Target, ACR from Methanocella: MAVLRKGDGTVVASEVEMADTLLKQTIGLMFRKSIPSGYAMIFDMRREQYISIHMMFVFFPIDLVYLDRNRRIIDIKRHLRPWIGVAAAKKPARYAIELPDGTVEACGLKESETLEW

Starting design, a 75-residue minibinder: SNKEELKRMLSKVKNEKLSKEELDALADQANRVEYRVFVSLEEGKITRAQFFEQMGLVLGILFHTIAKQEALEAQ

In silico complex, binder last:
Amino acid sequence: MAVLRKGDGTVVASEVEMADTLLKQTIGLMFRKSIPSGYAMIFDMRREQYISIHMMFVFFPIDLVYLDRNRRIIDIKRHLRPWIGVAAAKKPARYAIELPDGTVEACGLKESETLEW
Amino acid sequence: SNKEELKRMLSKVKNEKLSKEELDALADQANRVEYRVFVSLEEGKITRAQFFEQMGLVLGILFHTIAKQEALEAQ
């Protein structure tokens, strides 16, 4: 079972779900009632590319981080609102990670940090 | 425009017989156009109503692509 951590060992999420297929990536968190604290969904893209995340049919706010191929945070979006939140990565990303609202602040996630899982 | 490109892509995935490679390319294209739709909203070039309409086309393309990919895998 994968655990999402900062480089210093801080646990960001202990319940990790991989979105590594087109179907899983298209659905994402749509239609769920909630996600638990300590949850992460990691979108594992096939290559670095411009990624966008929408909140249509997502019923709760989330935090979102984009990572390059070296798993380094390159963009952070906080408090994406249900339904109307939009997040386009500011530069090409290999991964996107959806997290419960407030996780970025609580864990002190910052650009240039590397995440591990 | 992004909307006209998306309409053509949706028609293509609904009405044409596509190879595995063509379906992969169409999914990649849908993701690229989706990103441009997001940027267009951020730049104020389209309204939120237009954004949701275009995202509906994106989702339609992606789900049709997925269904056809699965049908080919089942052969």

The site on ACR spans strands and loops around Y50 to M56 and I84 to A89, plus a helical patch of L22, L23, T26 and I27. The binder faces it with helices 2 and 3. Structures and binding outcomes here are all computed, and none is an experimental measurement. Each variant is compared with the reference, the best design so far, initially the starting design.

E34D sends computed binding sharply down. Binder E34, on helix 2, only grazes target S52 and H54, yet with the shorter aspartate the binder cannot be placed confidently. Such light contacts do not explain the loss.

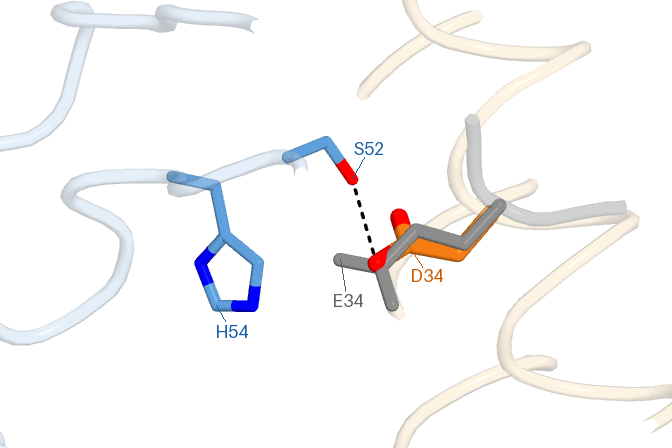
E34D beside target S52 and H54, with the old side chain gray, the new one orange and target residues blue. Each close-up shows one of several predicted models, with close polar atoms joined by dashes; only those that persist from model to model count as bonds in the text.

Y35Q is predicted to be very damaging. The helix 2 tyrosine lies against target Y50, I51 and A88 and hydrogen-bonds to the A89 backbone. Glutamine leaves the pose uncertain, plausibly because it cannot replace the ring's broad packing surface.

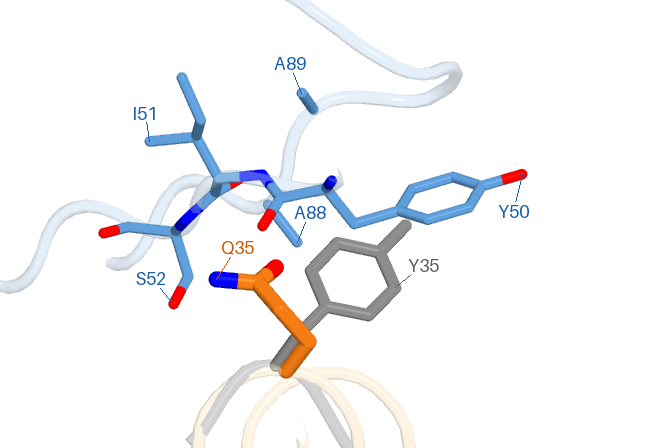
Y35Q laid onto the reference pose, with target Y50, I51, A88 and A89.

D28Y+T65L ranks worse. On helix 2, the new tyrosine rests against target R47, which aspartate only skims. On helix 3, leucine stays as marginal to target L22 as threonine, while binder I66 gains contact with target T26. The added packing does not help, and neither edit can be blamed alone.

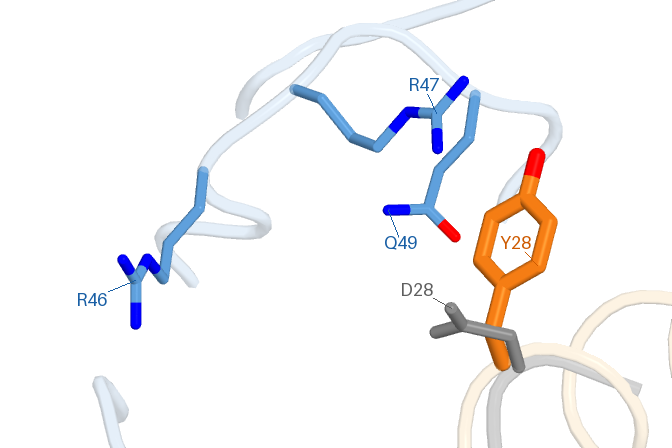
D28Y near target R46, R47 and Q49.

D28K brings a large predicted loss. The aspartate's faint contact with target R47 gives way to an unresolved binding mode. Repulsion between lysine and that arginine may contribute.

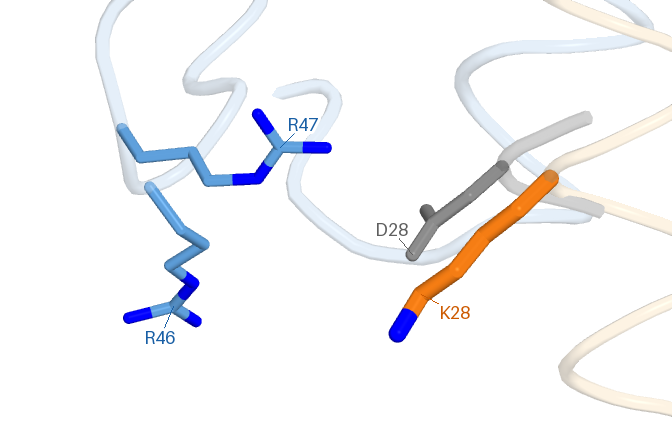
D28K near target R46 and R47.

With T65Y, the predicted effect is strongly negative. Threonine just reaches target L22, and the tyrosine variant has no reliable placement. A bulky ring may fit poorly at this edge.

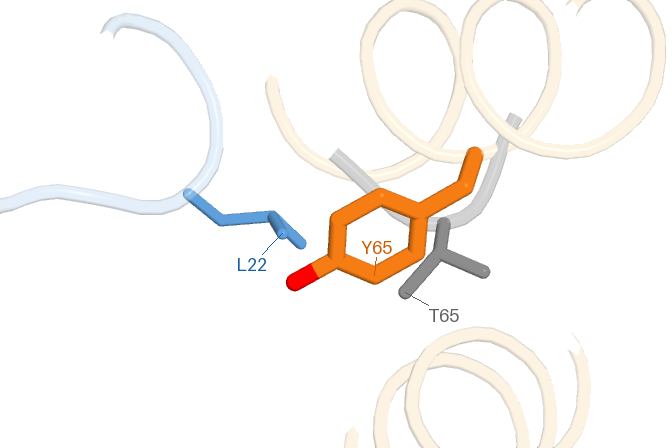
T65Y beside target L22.

D28E+Y35F ranks far worse. Glutamate, like aspartate, only brushes target R47. Phenylalanine preserves the packing with target Y50, I51 and A88 but, lacking a hydroxyl, loses the hydrogen bond to the A89 backbone. That is a plausible cause, though the edits are not separated.

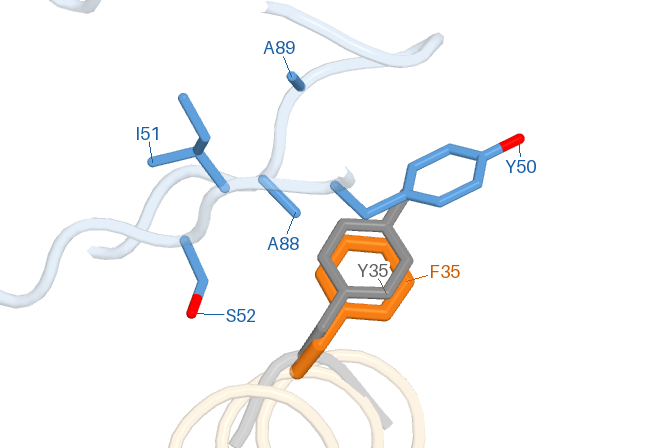
Y35F among target Y50, I51, A88 and A89.

Computed binding goes down steeply with A27L. The helix 2 alanine lightly meets target L22, and leucine yields no dependable pose. Although both are nonpolar, there may be room only for the smaller one.

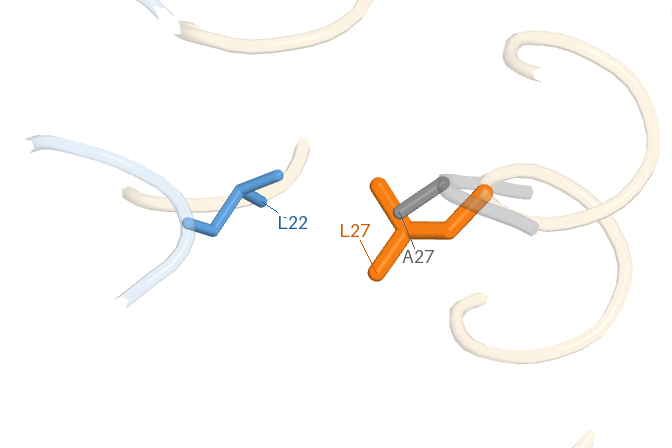
A27L beside target L22.

E34Q+F38R is predicted to be damaging. Glutamine turns a glancing contact with target S52 into packing and hydrogen bonds to its backbone and side chain. However, binder F38 on helix 2 covers target S52 to H54 and V86 to A88, and arginine keeps only V86. Binder Y35 loses its target I51 contact and A89 bond, binder L41 loses target V86, and binder R48 nears the like-charged target R81. A charged side chain probably suits this largely nonpolar strand surface poorly, but its effect is not isolated.

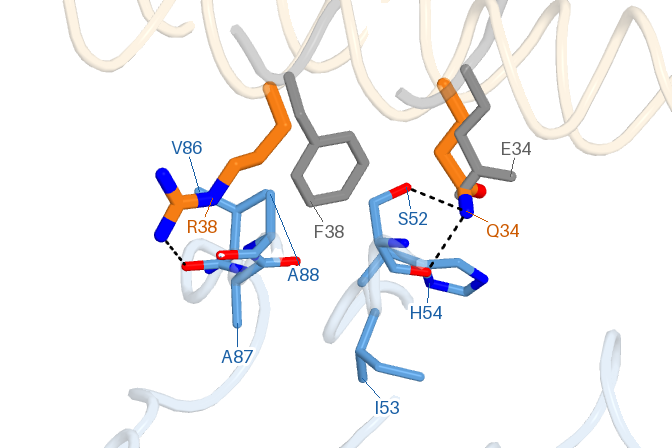
E34Q+F38R against target S52 to H54 and V86 to A88.

For D28W+I66W, the predicted loss is large. Binder D28 sits at the fringe of target R47, while I66 on helix 3 nestles against target L22 and L23. With both tryptophans the complex is uncertain, and either could be too bulky.

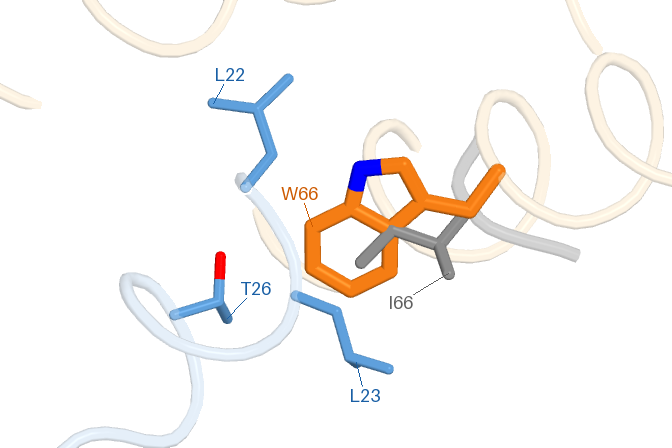
I66W near target L22, L23 and T26.

F51Y ranks better and becomes the reference. Either ring at this helix 3 position leans on target V86, so the hydroxyl is added without giving up that nonpolar contact. Meanwhile, binder Y35 loses its target I51 contact and A89 bond, and binder F38 loses target I53. The contacts do not account for the gain, but they suggest the A89 bond is not indispensable.

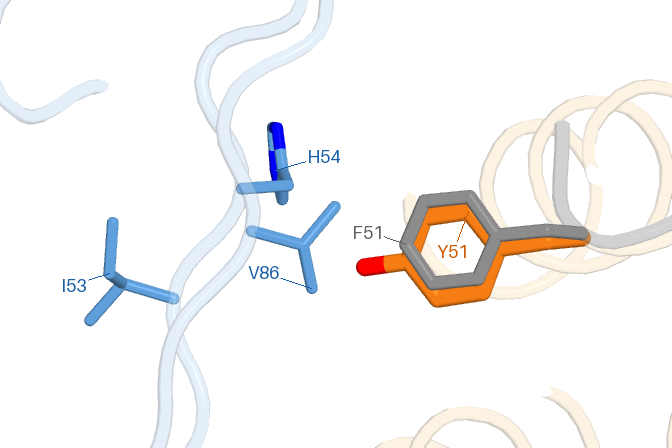
F51Y near target I53, H54 and V86.

E34F+Y51F has a strongly negative predicted effect. The glutamate's light touch on target S52 and H54 and the tyrosine's contact with target V86 give way to an uncertain pose. Since Y51F restores the starting residue, this is the starting design with E34F alone, which points to a poor fit for phenylalanine beside those polar residues.

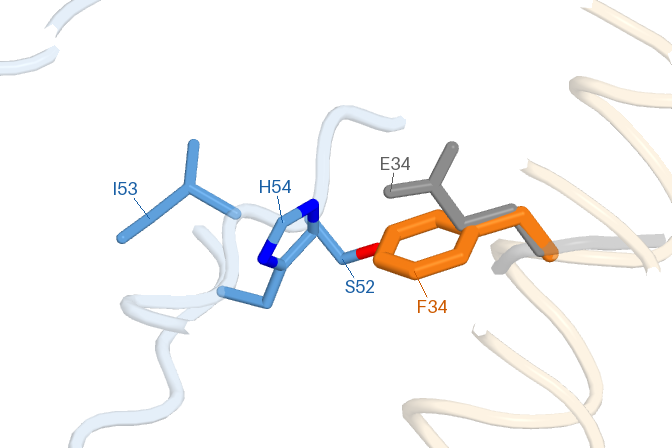
E34F laid onto the reference pose, with target S52, I53 and H54.

Y35L gives a predicted loss. Leucine keeps the tyrosine's contact with target Y50, and binder I66 picks up target T26. The contacts offer no clear cause, though a branched aliphatic group may match this surface less well than a flat ring.

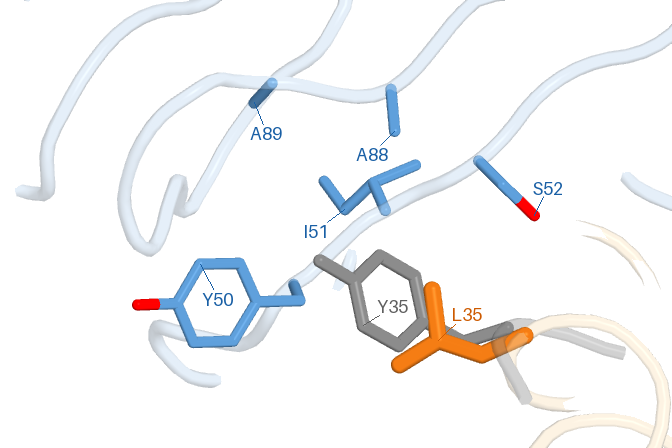
Y35L among target Y50, I51, A88 and A89.

I66H is predicted to be highly damaging. Isoleucine sits against target L22 and L23, whereas the histidine variant cannot be positioned reliably. A polar ring is probably a poor partner for these leucines.

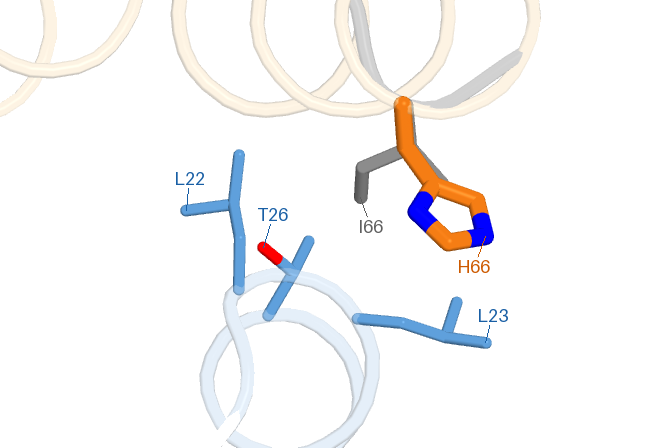
I66H laid onto the reference pose, with target L22, L23 and T26.

With R48T, computed binding goes down. The helix 3 arginine hydrogen-bonds to the backbone of target I84, while threonine makes no lasting contact with the target. It is likely too short to span the gap.

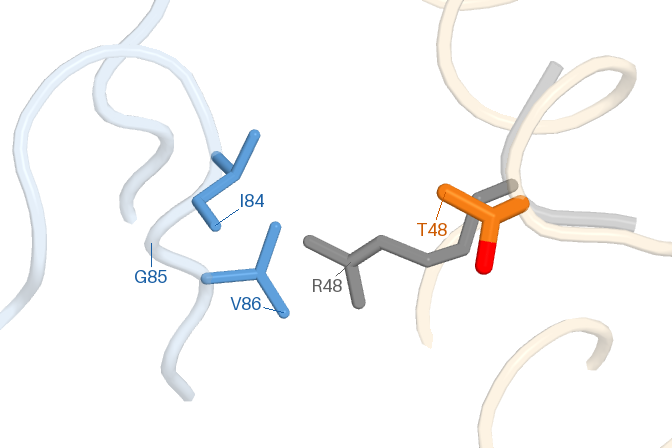
R48T near target I84, G85 and V86.

E34R ranks worse. Arginine hydrogen-bonds to the backbone of target S52, a residue that glutamate only skims. The loss is unexplained, and shows that a new hydrogen bond need not improve a design.

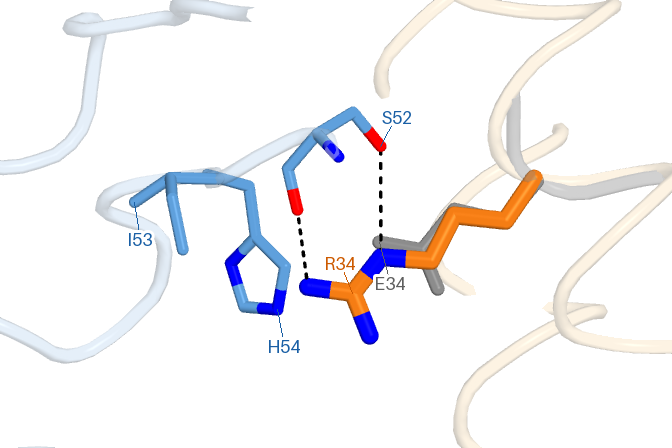
E34R beside target S52, I53 and H54.

The predicted effect of E34Q+Y35L is negative. Glutamine adds hydrogen bonds to the backbone and side chain of target S52, and leucine retains contact with target Y50. Y35L also loses on its own, and the extra bonds appear insufficient to rescue it.

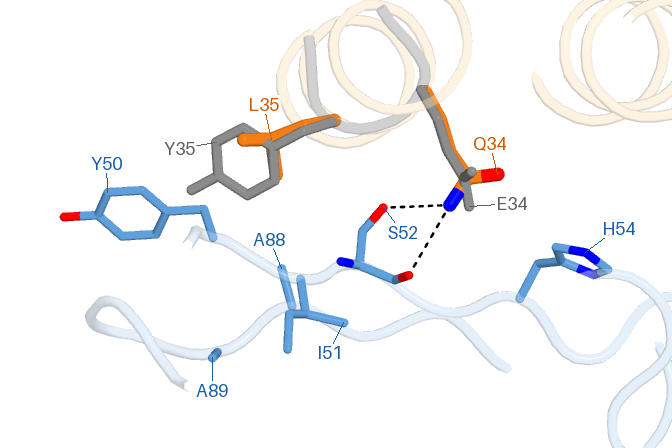
E34Q+Y35L with target Y50, I51, S52, H54, A88 and A89.

E34K+F52Y is predicted to be advantageous, and both edits join F51Y in the reference. Lysine replaces the glutamate's faint contacts with a hydrogen bond to the target S52 backbone. On helix 3, Y52 keeps the phenylalanine's contact with target M56 and trades packing against target I84 for a bond to its backbone. Binder L41 also gains contact with target V86. Glutamine and arginine make the same S52 bond in losing variants, so that bond alone is an unlikely explanation, and neither edit can take sole credit.

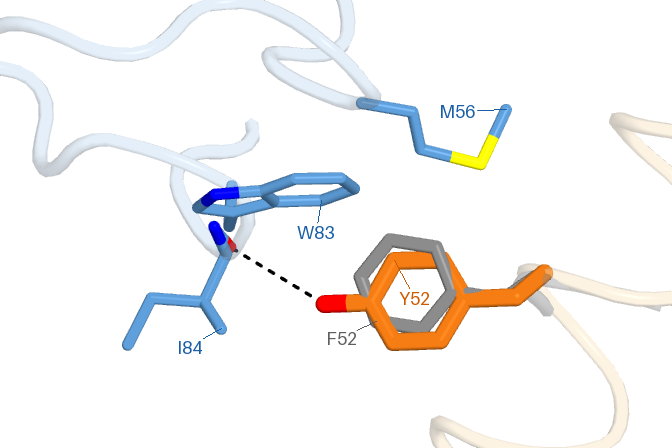
F52Y near target M56, W83 and I84.

With F38I+E70Q, computed binding goes up, and both edits are kept. Isoleucine holds on to target S52 and V86 but gives up the phenylalanine's contacts with A87 and A88. Binder Y35 now lies against target I51 and S52 and recovers its bond to the A89 backbone. Position 70 on helix 3 only brushes target L23, before and after. A smaller nonpolar residue at 38 may let Y35 settle closer, although removing the charge at 70 could also matter.

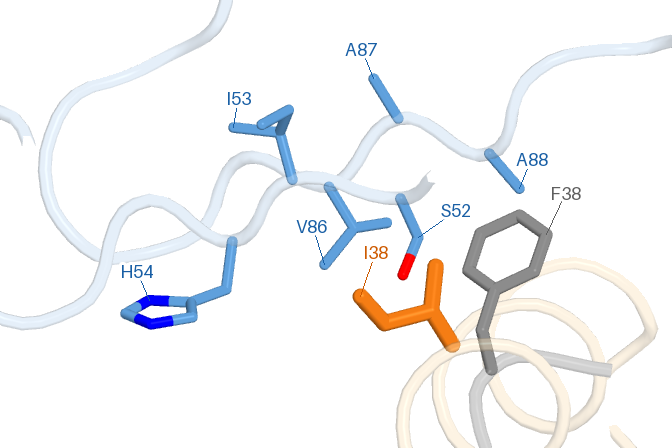
F38I against target S52 to H54 and V86 to A88.

The best design overall is E34K+F38I+F51Y+F52Y+E70Q, which ranks far better than the start and has a confidently predicted interface.

Final sequence: SNKEELKRMLSKVKNEKLSKEELDALADQANRVKYRVIVSLEEGKITRAQYYEQMGLVLGILFHTIAKQQALEAQ

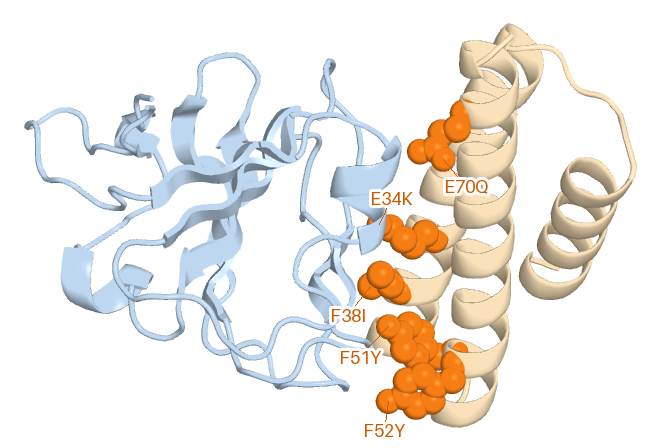
The whole final complex, with the target pale blue, the binder pale orange and side chains that differ from the start as orange spheres.

Against ACR, the predictions favor a mostly nonpolar binder face supported by hydrogen bonds to the target backbone. On helix 2, they favor tyrosine at 35, covering target Y50, I51, S52 and A88 and bonding to A89, with nonpolar I38 and L41 against target V86. In the final model, binder K34 and E42 bond to the backbones of target S52 and A88, respectively.

On helix 3, they favor a long donor such as arginine at 48 to reach the target I84 backbone, and tyrosines at 51 and 52 against target V86 and M56. The bond from binder Y52 to target I84 is not seen in the final model, and the edits at 34, 38, 52 and 70 are supported only in pairs. Binder M55 and L59 also cover target M56, while L62, F63 and I66 supply hydrophobic partners for the target's helical patch.

The predictions disfavor added bulk at binder 27 and 65, histidine at 66, a short side chain at 48 and, less certainly, arginine at 38. Every variant that replaces binder D28 or Y35 loses, as does every variant altering 34 except the one with lysine, so even positions that scarcely meet the target call for care.